Reading a nanobody interface on a Pseudoalteromonas ABM domain-containing protein, mutant by mutant

Target, ABM domain-containing protein from Pseudoalteromonas (possibly one domain of a longer protein): MSTNYVEIATFKLANGVTEADFLEQNEHFMAYIKAQPGLLYRSVSKHADSGVYTDLVYWNTLDDAKRVQAAFEHEPVCQQFAALIDKDSLSLALTEVVAQTPCSE
Binder, starting nanobody (VHH): QVQLQESGGGLVQAGGSLRLSCAASGTTAGIKRTGWYRQAPGKERELVASITNRGSTNYADSVKGRFTISRDNAKNTVYLQMNSLKPEDTAVYYCAVKLAFRPDDEGEYHYWGQGTQVTVSS

Here is the predicted structure of the unmutated complex.
């Protein structure tokens, strides 16, 4: 059985970037990430008071997660998404899933 | 992949100036932070200065007021202007970059240059 991994990113938007701008580009990034082997689940949430976003991505294997992390070095859609993020605010962890709710049936 | 090329090192008299350059090539869009480190013989590598994607800078106390880190985005190059050099500044100077979209625990910096020697004579 493969060990699942969860990627947890927190960040603020870059100066001058609105949430509408971010969500529009996120639709392009979502199309890319949905096509990637090993994607299990993704959500982006926001803490309203602080404006901090949490991007949560579950991957089937470690290699799946690392391949998409490396894509930020060369894929235009990844770089376009990254440009909307205040990189100074970005915190990123990649951790092994050791427990999770079972799938229904 | 990011490759880093340092230049501008050399021999200089105390009180003189040098400017180090760190030219980044490859895919540089994801760089979060660029740092200059130095290592003198028999000492641990130490941070000298860093600059972030937004241009926020940080300096070691030993170089504040004498060294300035800056960035030229058009050339993908980070500079370290070193003024009022002292013999204690003699070291190999290394450029390093941290990528934004890597786990924080992969280390502080993901790519390092080969280093450039700075020697300050009395």

Residue numbers simply count along each chain as shown, so they are not standard antibody numbers. The structures and the outcomes are all computed, not measured: each effect comes from comparing how a structure prediction model rates the interface with and without the change.

The site on the target combines a greasy patch with a good deal of charge. Phe72, Ala82, Ile85 and Leu90 form the patch, Glu73, Asp86 and Asp88 supply negative charge, and Lys87 is the positive exception. A strand running through Ser91, Leu92 and Leu94 completes the site.

In the starting model, the binder's CDR3 does much of the work. Phe101 sits on the greasy patch, Arg102 forms a salt bridge with Glu73, Pro103 packs against Gln69, Leu92 and Leu94, and Asp104 hydrogen-bonds to Ser91 and Leu92. CDR2 faces Asp86 and Asp88, while CDR1 reaches Glu73 and Leu90. Each mutant below is built on the baseline, meaning the best design so far.

1. The first mutant combines K32F in CDR1 with F101L in CDR3. Predicted affinity decreases sharply, and the baseline stays. Before the change, the Lys32 side chain hydrogen-bonds to the backbone of Leu90, and Phe101 packs on Phe72, Ala82, Ile85 and Leu90. The model no longer places either new side chain reliably. Phenylalanine cannot replace lysine's hydrogen bond, and leucine is smaller than phenylalanine, so both changes may contribute, but the pair cannot say which matters more.

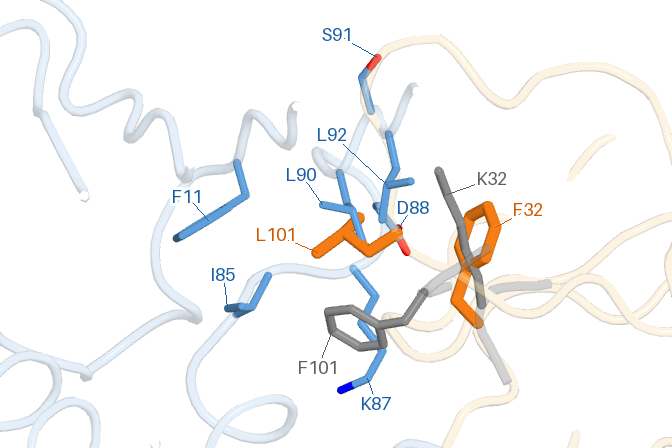
Close-up of K32F and F101L laid onto the earlier design's pose, with old side chains gray, new ones orange and target residues, including Ile85, Lys87 and Leu90, blue. Each close-up shows one of several predicted models, with close polar atoms joined by dashes; some don't hold up in repeat predictions, and the text doesn't count them.

2. Next come two CDR3 replacements, A100Y and P103T. The predicted effect is close to neutral, so the baseline is kept. Ala100 packs on the target's Lys87; Tyr100 does too, and adds a hydrogen bond to Asp88. Thr103 keeps the packing of Pro103 on Gln69, Leu92 and Leu94, and gains hydrogen bonds to Gln69. Elsewhere, however, Lys32 loses its bond to Leu90, and Thr52 and Asn53 lose theirs to Asp88. Gains and losses plausibly cancel.

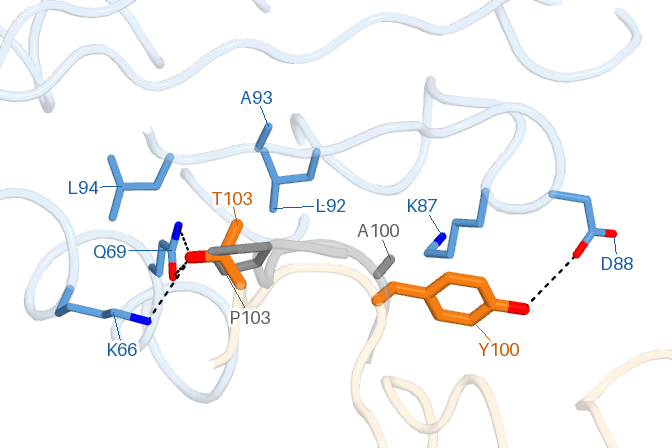
Close-up of A100Y and P103T, with target residues including Gln69, Lys87, Asp88 and Leu92.

3. This mutant carries D104H and Y111H, both in CDR3. The double replacement is predicted to diminish binding, and the baseline is unchanged. Asp104 starts with a dense set of contacts: its side chain hydrogen-bonds to Ser91 and to the backbone of Leu92, and its own backbone pairs with that of Leu92. Tyr111 hydrogen-bonds to Glu73. Neither histidine settles into a dependable position. Losing aspartate's compact, negatively charged group may hurt, but the two changes are not separated here.

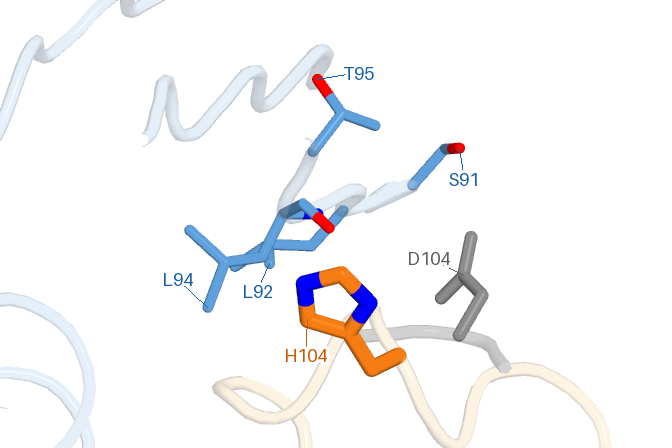
Close-up of D104H laid onto the earlier design's pose, with target residues Ser91, Leu92, Leu94 and Thr95.

4. Y111R changes a single residue in CDR3. It is predicted to destabilize the complex strongly, and the baseline stands. Tyr111 hydrogen-bonds to the target's Glu73, and on charge alone an arginine facing a glutamate looks attractive. Yet the prediction offers no trustworthy placement for Arg111. Opposite charge is evidently not enough at this position, and the contacts do not show why the penalty is so large.

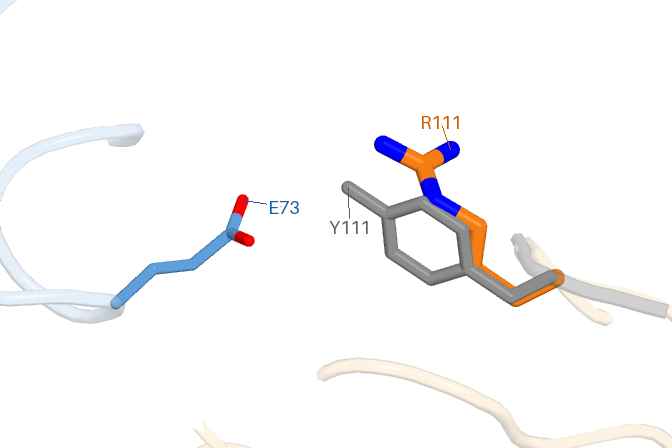
Close-up of Y111R laid onto the earlier design's pose, with target residue Glu73.

5. R102E reverses a charge in CDR3. Predicted affinity is far lower, and the baseline remains. Arg102 forms a salt bridge with the target's Glu73. Glu102 would bring a second negative charge to the same spot, and the model finds no convincing arrangement for it. The likely reason is that attraction has been exchanged for repulsion.

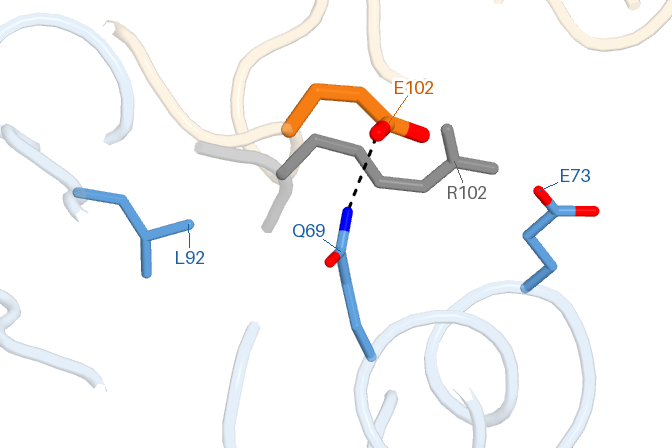
Close-up of R102E, with target residues Gln69, Glu73 and Leu92.

6. P103I puts isoleucine where CDR3 meets the target's strand. The predicted effect is negative, and the baseline is retained. Pro103 packs on Gln69, Leu92 and Leu94, whereas Ile103 has no well-defined pose. Isoleucine is also nonpolar, so greasiness alone cannot be what this position needs. The contacts do not identify the cause.

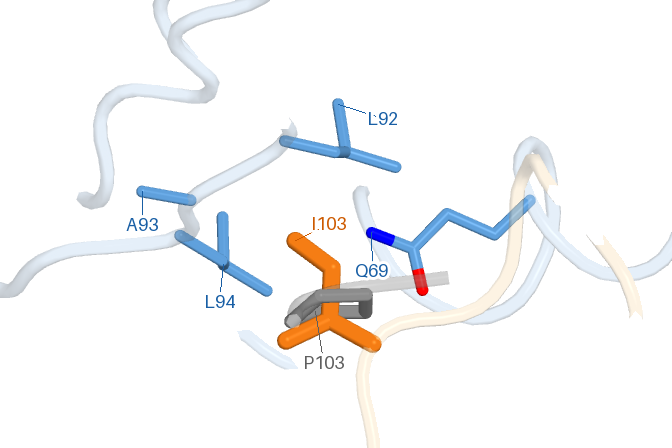
Close-up of P103I, with target residues Gln69, Leu92, Ala93 and Leu94.

7. D104V tests Asp104 on its own. Predicted affinity is lower, and the baseline carries on. The aspartate side chain hydrogen-bonds to Ser91 and to the backbone of Leu92, and the residue also packs on both. Valine's side chain cannot form hydrogen bonds, and the model is unsure where to put it. Losing that polar group is a reasonable explanation, and this time no second replacement clouds the picture.

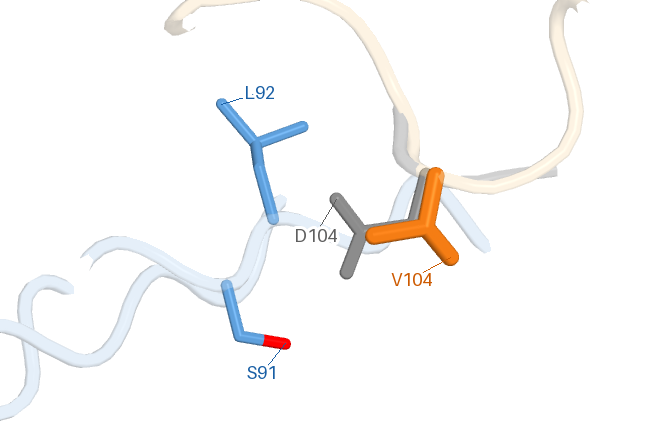
Close-up of D104V laid onto the earlier design's pose, with target residues Ser91 and Leu92.

8. T27E and K32F are both in CDR1. Together they are predicted to weaken binding severely, leaving the baseline in place. The Thr27 side chain hydrogen-bonds to the backbone of Glu73 and packs on that residue; the Lys32 side chain hydrogen-bonds to the backbone of Leu90. Neither replacement is positioned with any certainty. Glu27 would bring negative charge close to Glu73, and Phe32 cannot make lysine's hydrogen bond, but how the damage divides between them is unknown.

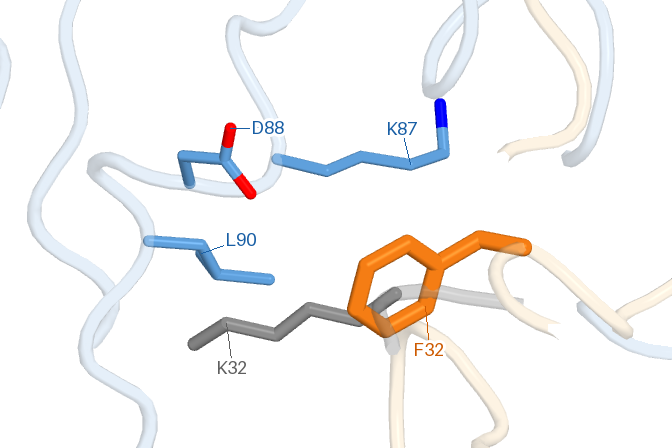
Close-up of K32F, with target residues Lys87, Asp88 and Leu90.

9. K32M changes Lys32 alone. Predicted affinity decreases, and the baseline holds. Methionine is long and flexible, as lysine is, but it has no charge and no group to replace the hydrogen bond to the backbone of Leu90. Its position in the model is not dependable. The result suggests that the polar end of lysine matters here, more than its length.

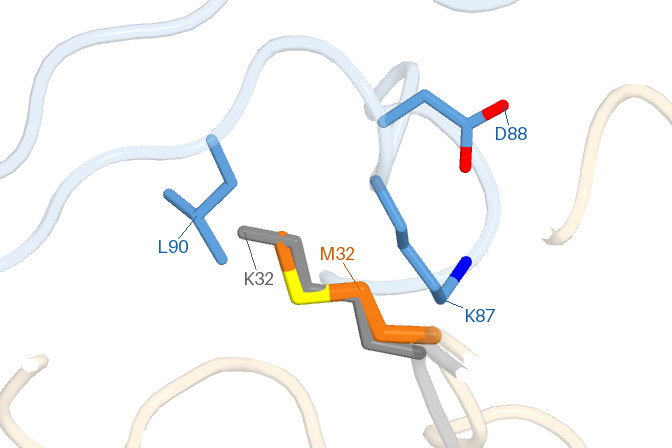
Close-up of K32M, with target residues Lys87, Asp88 and Leu90.

10. G30L adds a side chain to CDR1 where there was none. Predicted affinity increases, and this mutant becomes the new baseline. Gly30 only grazes the target's Lys87. Leu30 packs on Phe72 and Glu73, extending the binder's cover beside the greasy patch. The added nonpolar surface is the probable source of the gain.

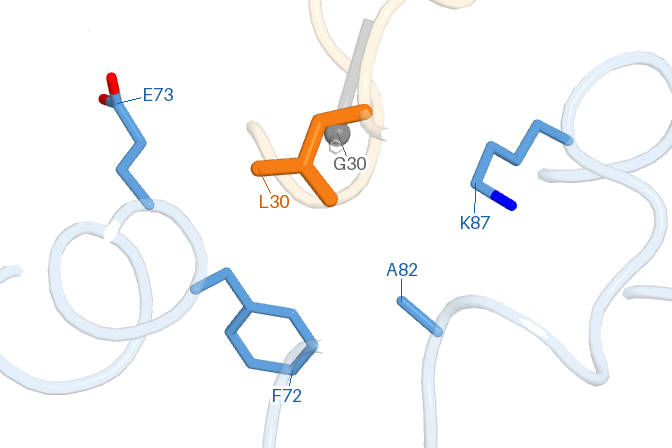
Close-up of G30L, with target residues Phe72, Glu73, Ala82 and Lys87.

11. S56E is a CDR2 replacement. Predicted affinity is essentially unchanged, so the G30L design remains the baseline. Neither Ser56 nor Glu56 makes a lasting contact with the target. Asn53 does pick up a hydrogen bond to Asp88, but it brings no visible benefit. A side chain that stays clear of the target would be expected to have little effect.

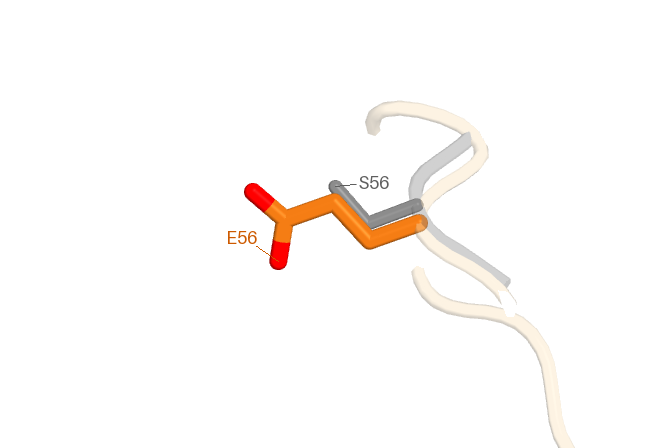
Close-up of S56E, with no target residue close enough to be drawn.

12. A29L enlarges the residue next to Leu30. It is predicted to boost binding, and the baseline now carries both G30L and A29L. Ala29 has only a marginal contact with Lys87, while Leu29 packs on Gln79. As at position 30, a medium-sized nonpolar side chain appears to cover target surface that the smaller residue left open.

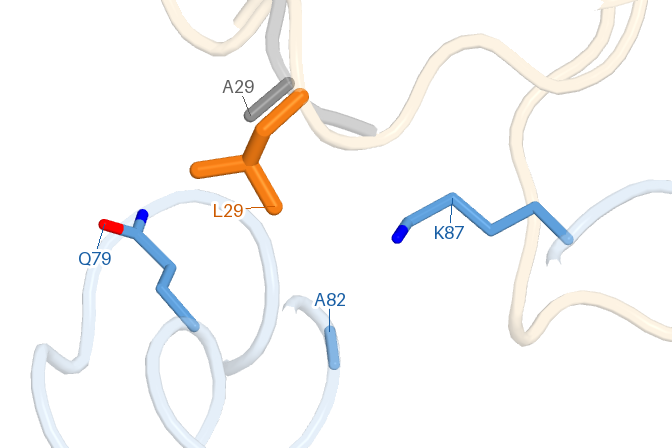
Close-up of A29L, with target residues Gln79, Ala82 and Lys87.

13. L30Y revisits position 30. It is predicted to destabilize the complex by a wide margin, and Leu30 stays in the baseline. Leucine packs on Phe72 and Glu73; the tyrosine has no pose the model supports. Tyrosine is bulkier and carries a polar hydroxyl, so it may not suit a place that accepts leucine.

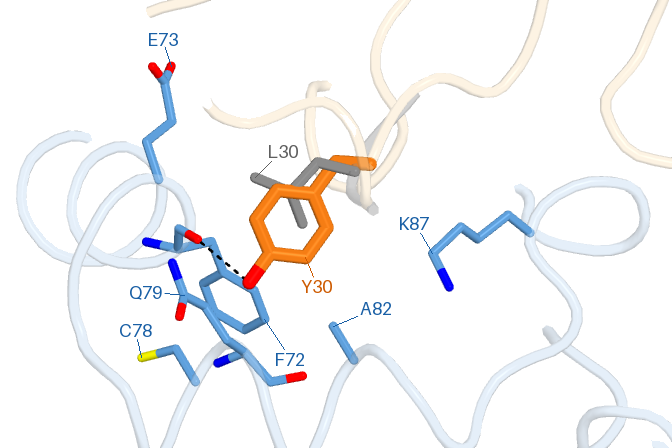
Close-up of L30Y, with target residues including Phe72, Glu73, Gln79 and Lys87.

14. T52N in CDR2 is paired with Y109A in CDR3. Predicted affinity rises by a large step, and both replacements join the baseline. Thr52 hydrogen-bonds to Asp88, whereas Asn52 packs on it, and neighbouring Asn53 now packs there as well. Residue 109 has no steady contact with the target before or after. These modest shifts do not account for so large a gain, and the pair leaves open which replacement is responsible.

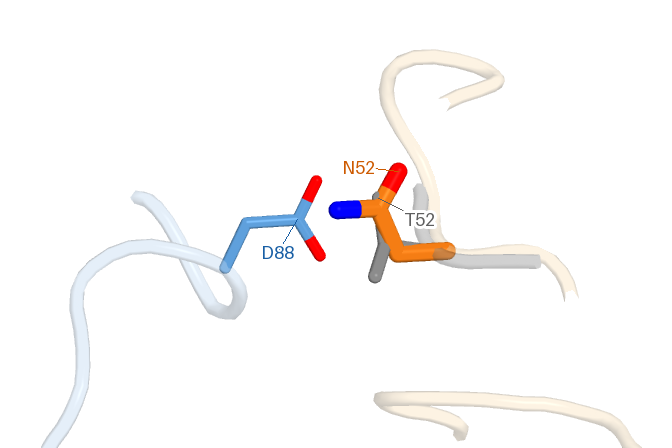
Close-up of T52N, with target residue Asp88.

15. T28I in CDR1 is combined with R54S in CDR2. The predicted effect is roughly nil, and the baseline does not move. Position 28 has no steady target contact with either residue. Arg54 forms salt bridges with Asp86 and Asp88, and its backbone hydrogen-bonds to Asp88. Ser54 gives up the salt bridges, keeps the backbone bond and adds a side-chain hydrogen bond to Asp88, which may make up for the lost charge.

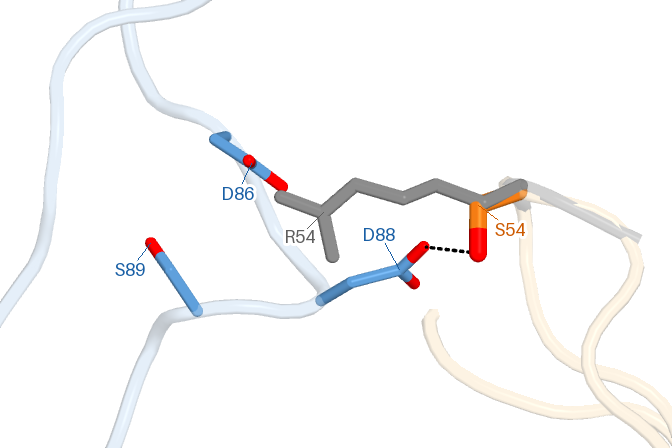
Close-up of R54S, with target residues Asp86, Asp88 and Ser89.

16. R54S is now tried alone. Predicted affinity again stays about level, and Arg54 remains in the baseline. The contacts change just as they did in the previous mutant: salt bridges to Asp86 and Asp88 give way to a side-chain hydrogen bond to Asp88. Serine's small polar group seems an adequate substitute here, despite the loss of positive charge.

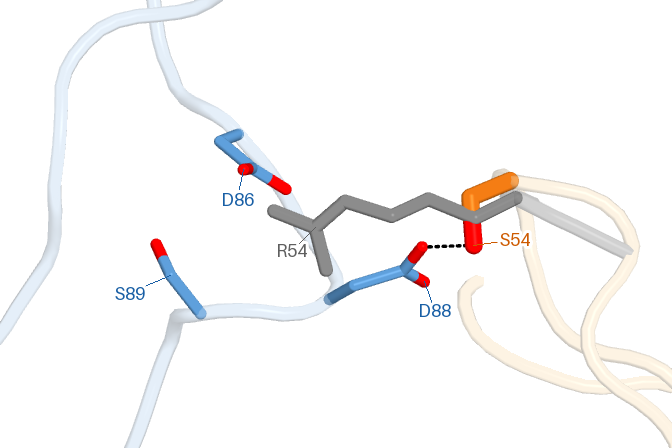
Close-up of R54S as a single replacement, with target residues Asp86, Asp88 and Ser89.

17. A100V is a small enlargement in the middle of CDR3. Predicted affinity falls steeply, and the baseline keeps Ala100. On paper the contacts improve: Val100 packs on Lys87 and Leu90, the backbone of Leu29 gains a hydrogen bond to Lys87, and Phe101 reaches Phe81 and Leu92 while losing Lys87. The contacts therefore do not explain the drop. Size alone is a poor explanation too, since the larger Tyr100 is roughly neutral alongside P103T.

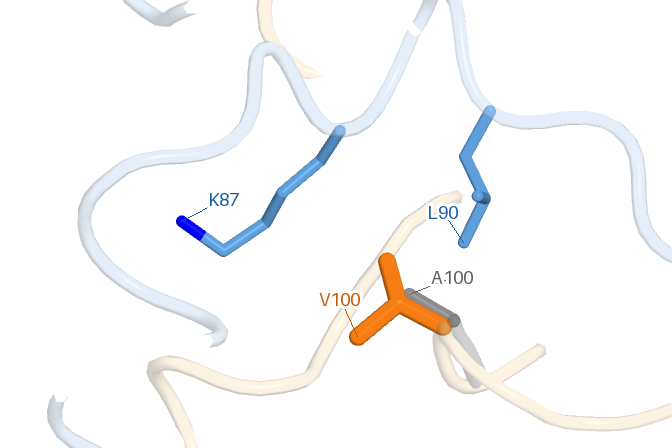
Close-up of A100V, with target residues Lys87 and Leu90.

18. T28I is tested by itself. The predicted effect is negligible, and the baseline is kept. Neither threonine nor isoleucine makes a steady contact with the target. Arg54 loses its salt bridge with Asp88 in this model, yet the prediction hardly responds, which agrees with the tolerance seen when Arg54 itself is replaced.

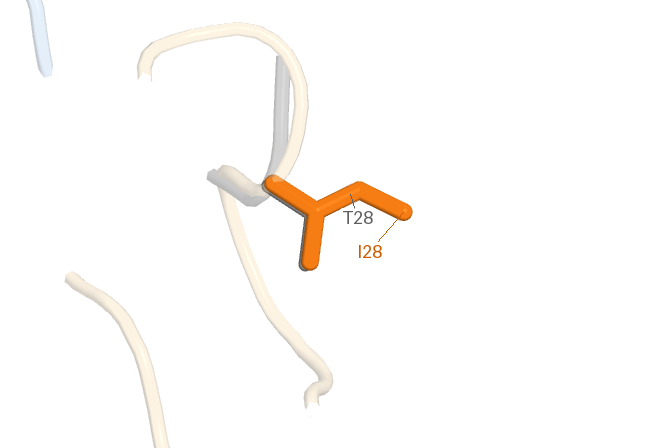
Close-up of T28I, with no target residue close enough to be drawn.

The best design overall carries A29L, G30L, T52N and Y109A, and its predicted affinity is far higher than that of the starting nanobody: QVQLQESGGGLVQAGGSLRLSCAASGTTLLIKRTGWYRQAPGKERELVASINNRGSTNYADSVKGRFTISRDNAKNTVYLQMNSLKPEDTAVYYCAVKLAFRPDDEGEAHYWGQGTQVTVSS

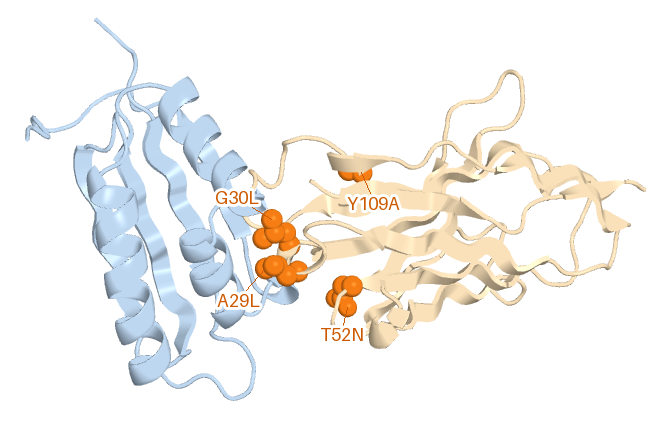
The whole final complex, with the target pale blue, the binder pale orange and the side chains that differ from the start shown as orange spheres.

What does this target want from a binder? The predictions favor a CDR3 that keeps Arg102 against Glu73, where a negative side chain fares very badly, and Asp104 against Ser91 and Leu92, where valine is worse. Tyr111 is best left alone: arginine is strongly disfavored, and histidine has been tried only together with D104H. Phe101 fills the greasy patch, though its one replacement, leucine, came with K32F. Pro103 is preferred over isoleucine, while threonine is about neutral when paired with Tyr100. Ala100 should not become valine, for reasons the contacts leave unclear.

In CDR1, the predictions favor medium-sized nonpolar side chains at positions 29 and 30, with leucine better than alanine or glycine respectively, and they disfavor tyrosine at 30. Position 32 needs a polar side chain that can reach the backbone of Leu90; methionine is worse, and phenylalanine appears only in pairs that do badly. Glutamate at 27, close to Glu73, is a risk, though it too has been seen only in a pair.

In CDR2, a polar surface facing Asp88 suits the site. Asn52 belongs to the most favorable step, but it shares the credit with Y109A, and position 54 accepts arginine or serine about equally. Positions 28 and 56 lie away from the contacts, and changing them does little. The broader lesson is to cover bare surface with modest greasy side chains, to match charge around Glu73, and to leave well-placed CDR3 residues as they are.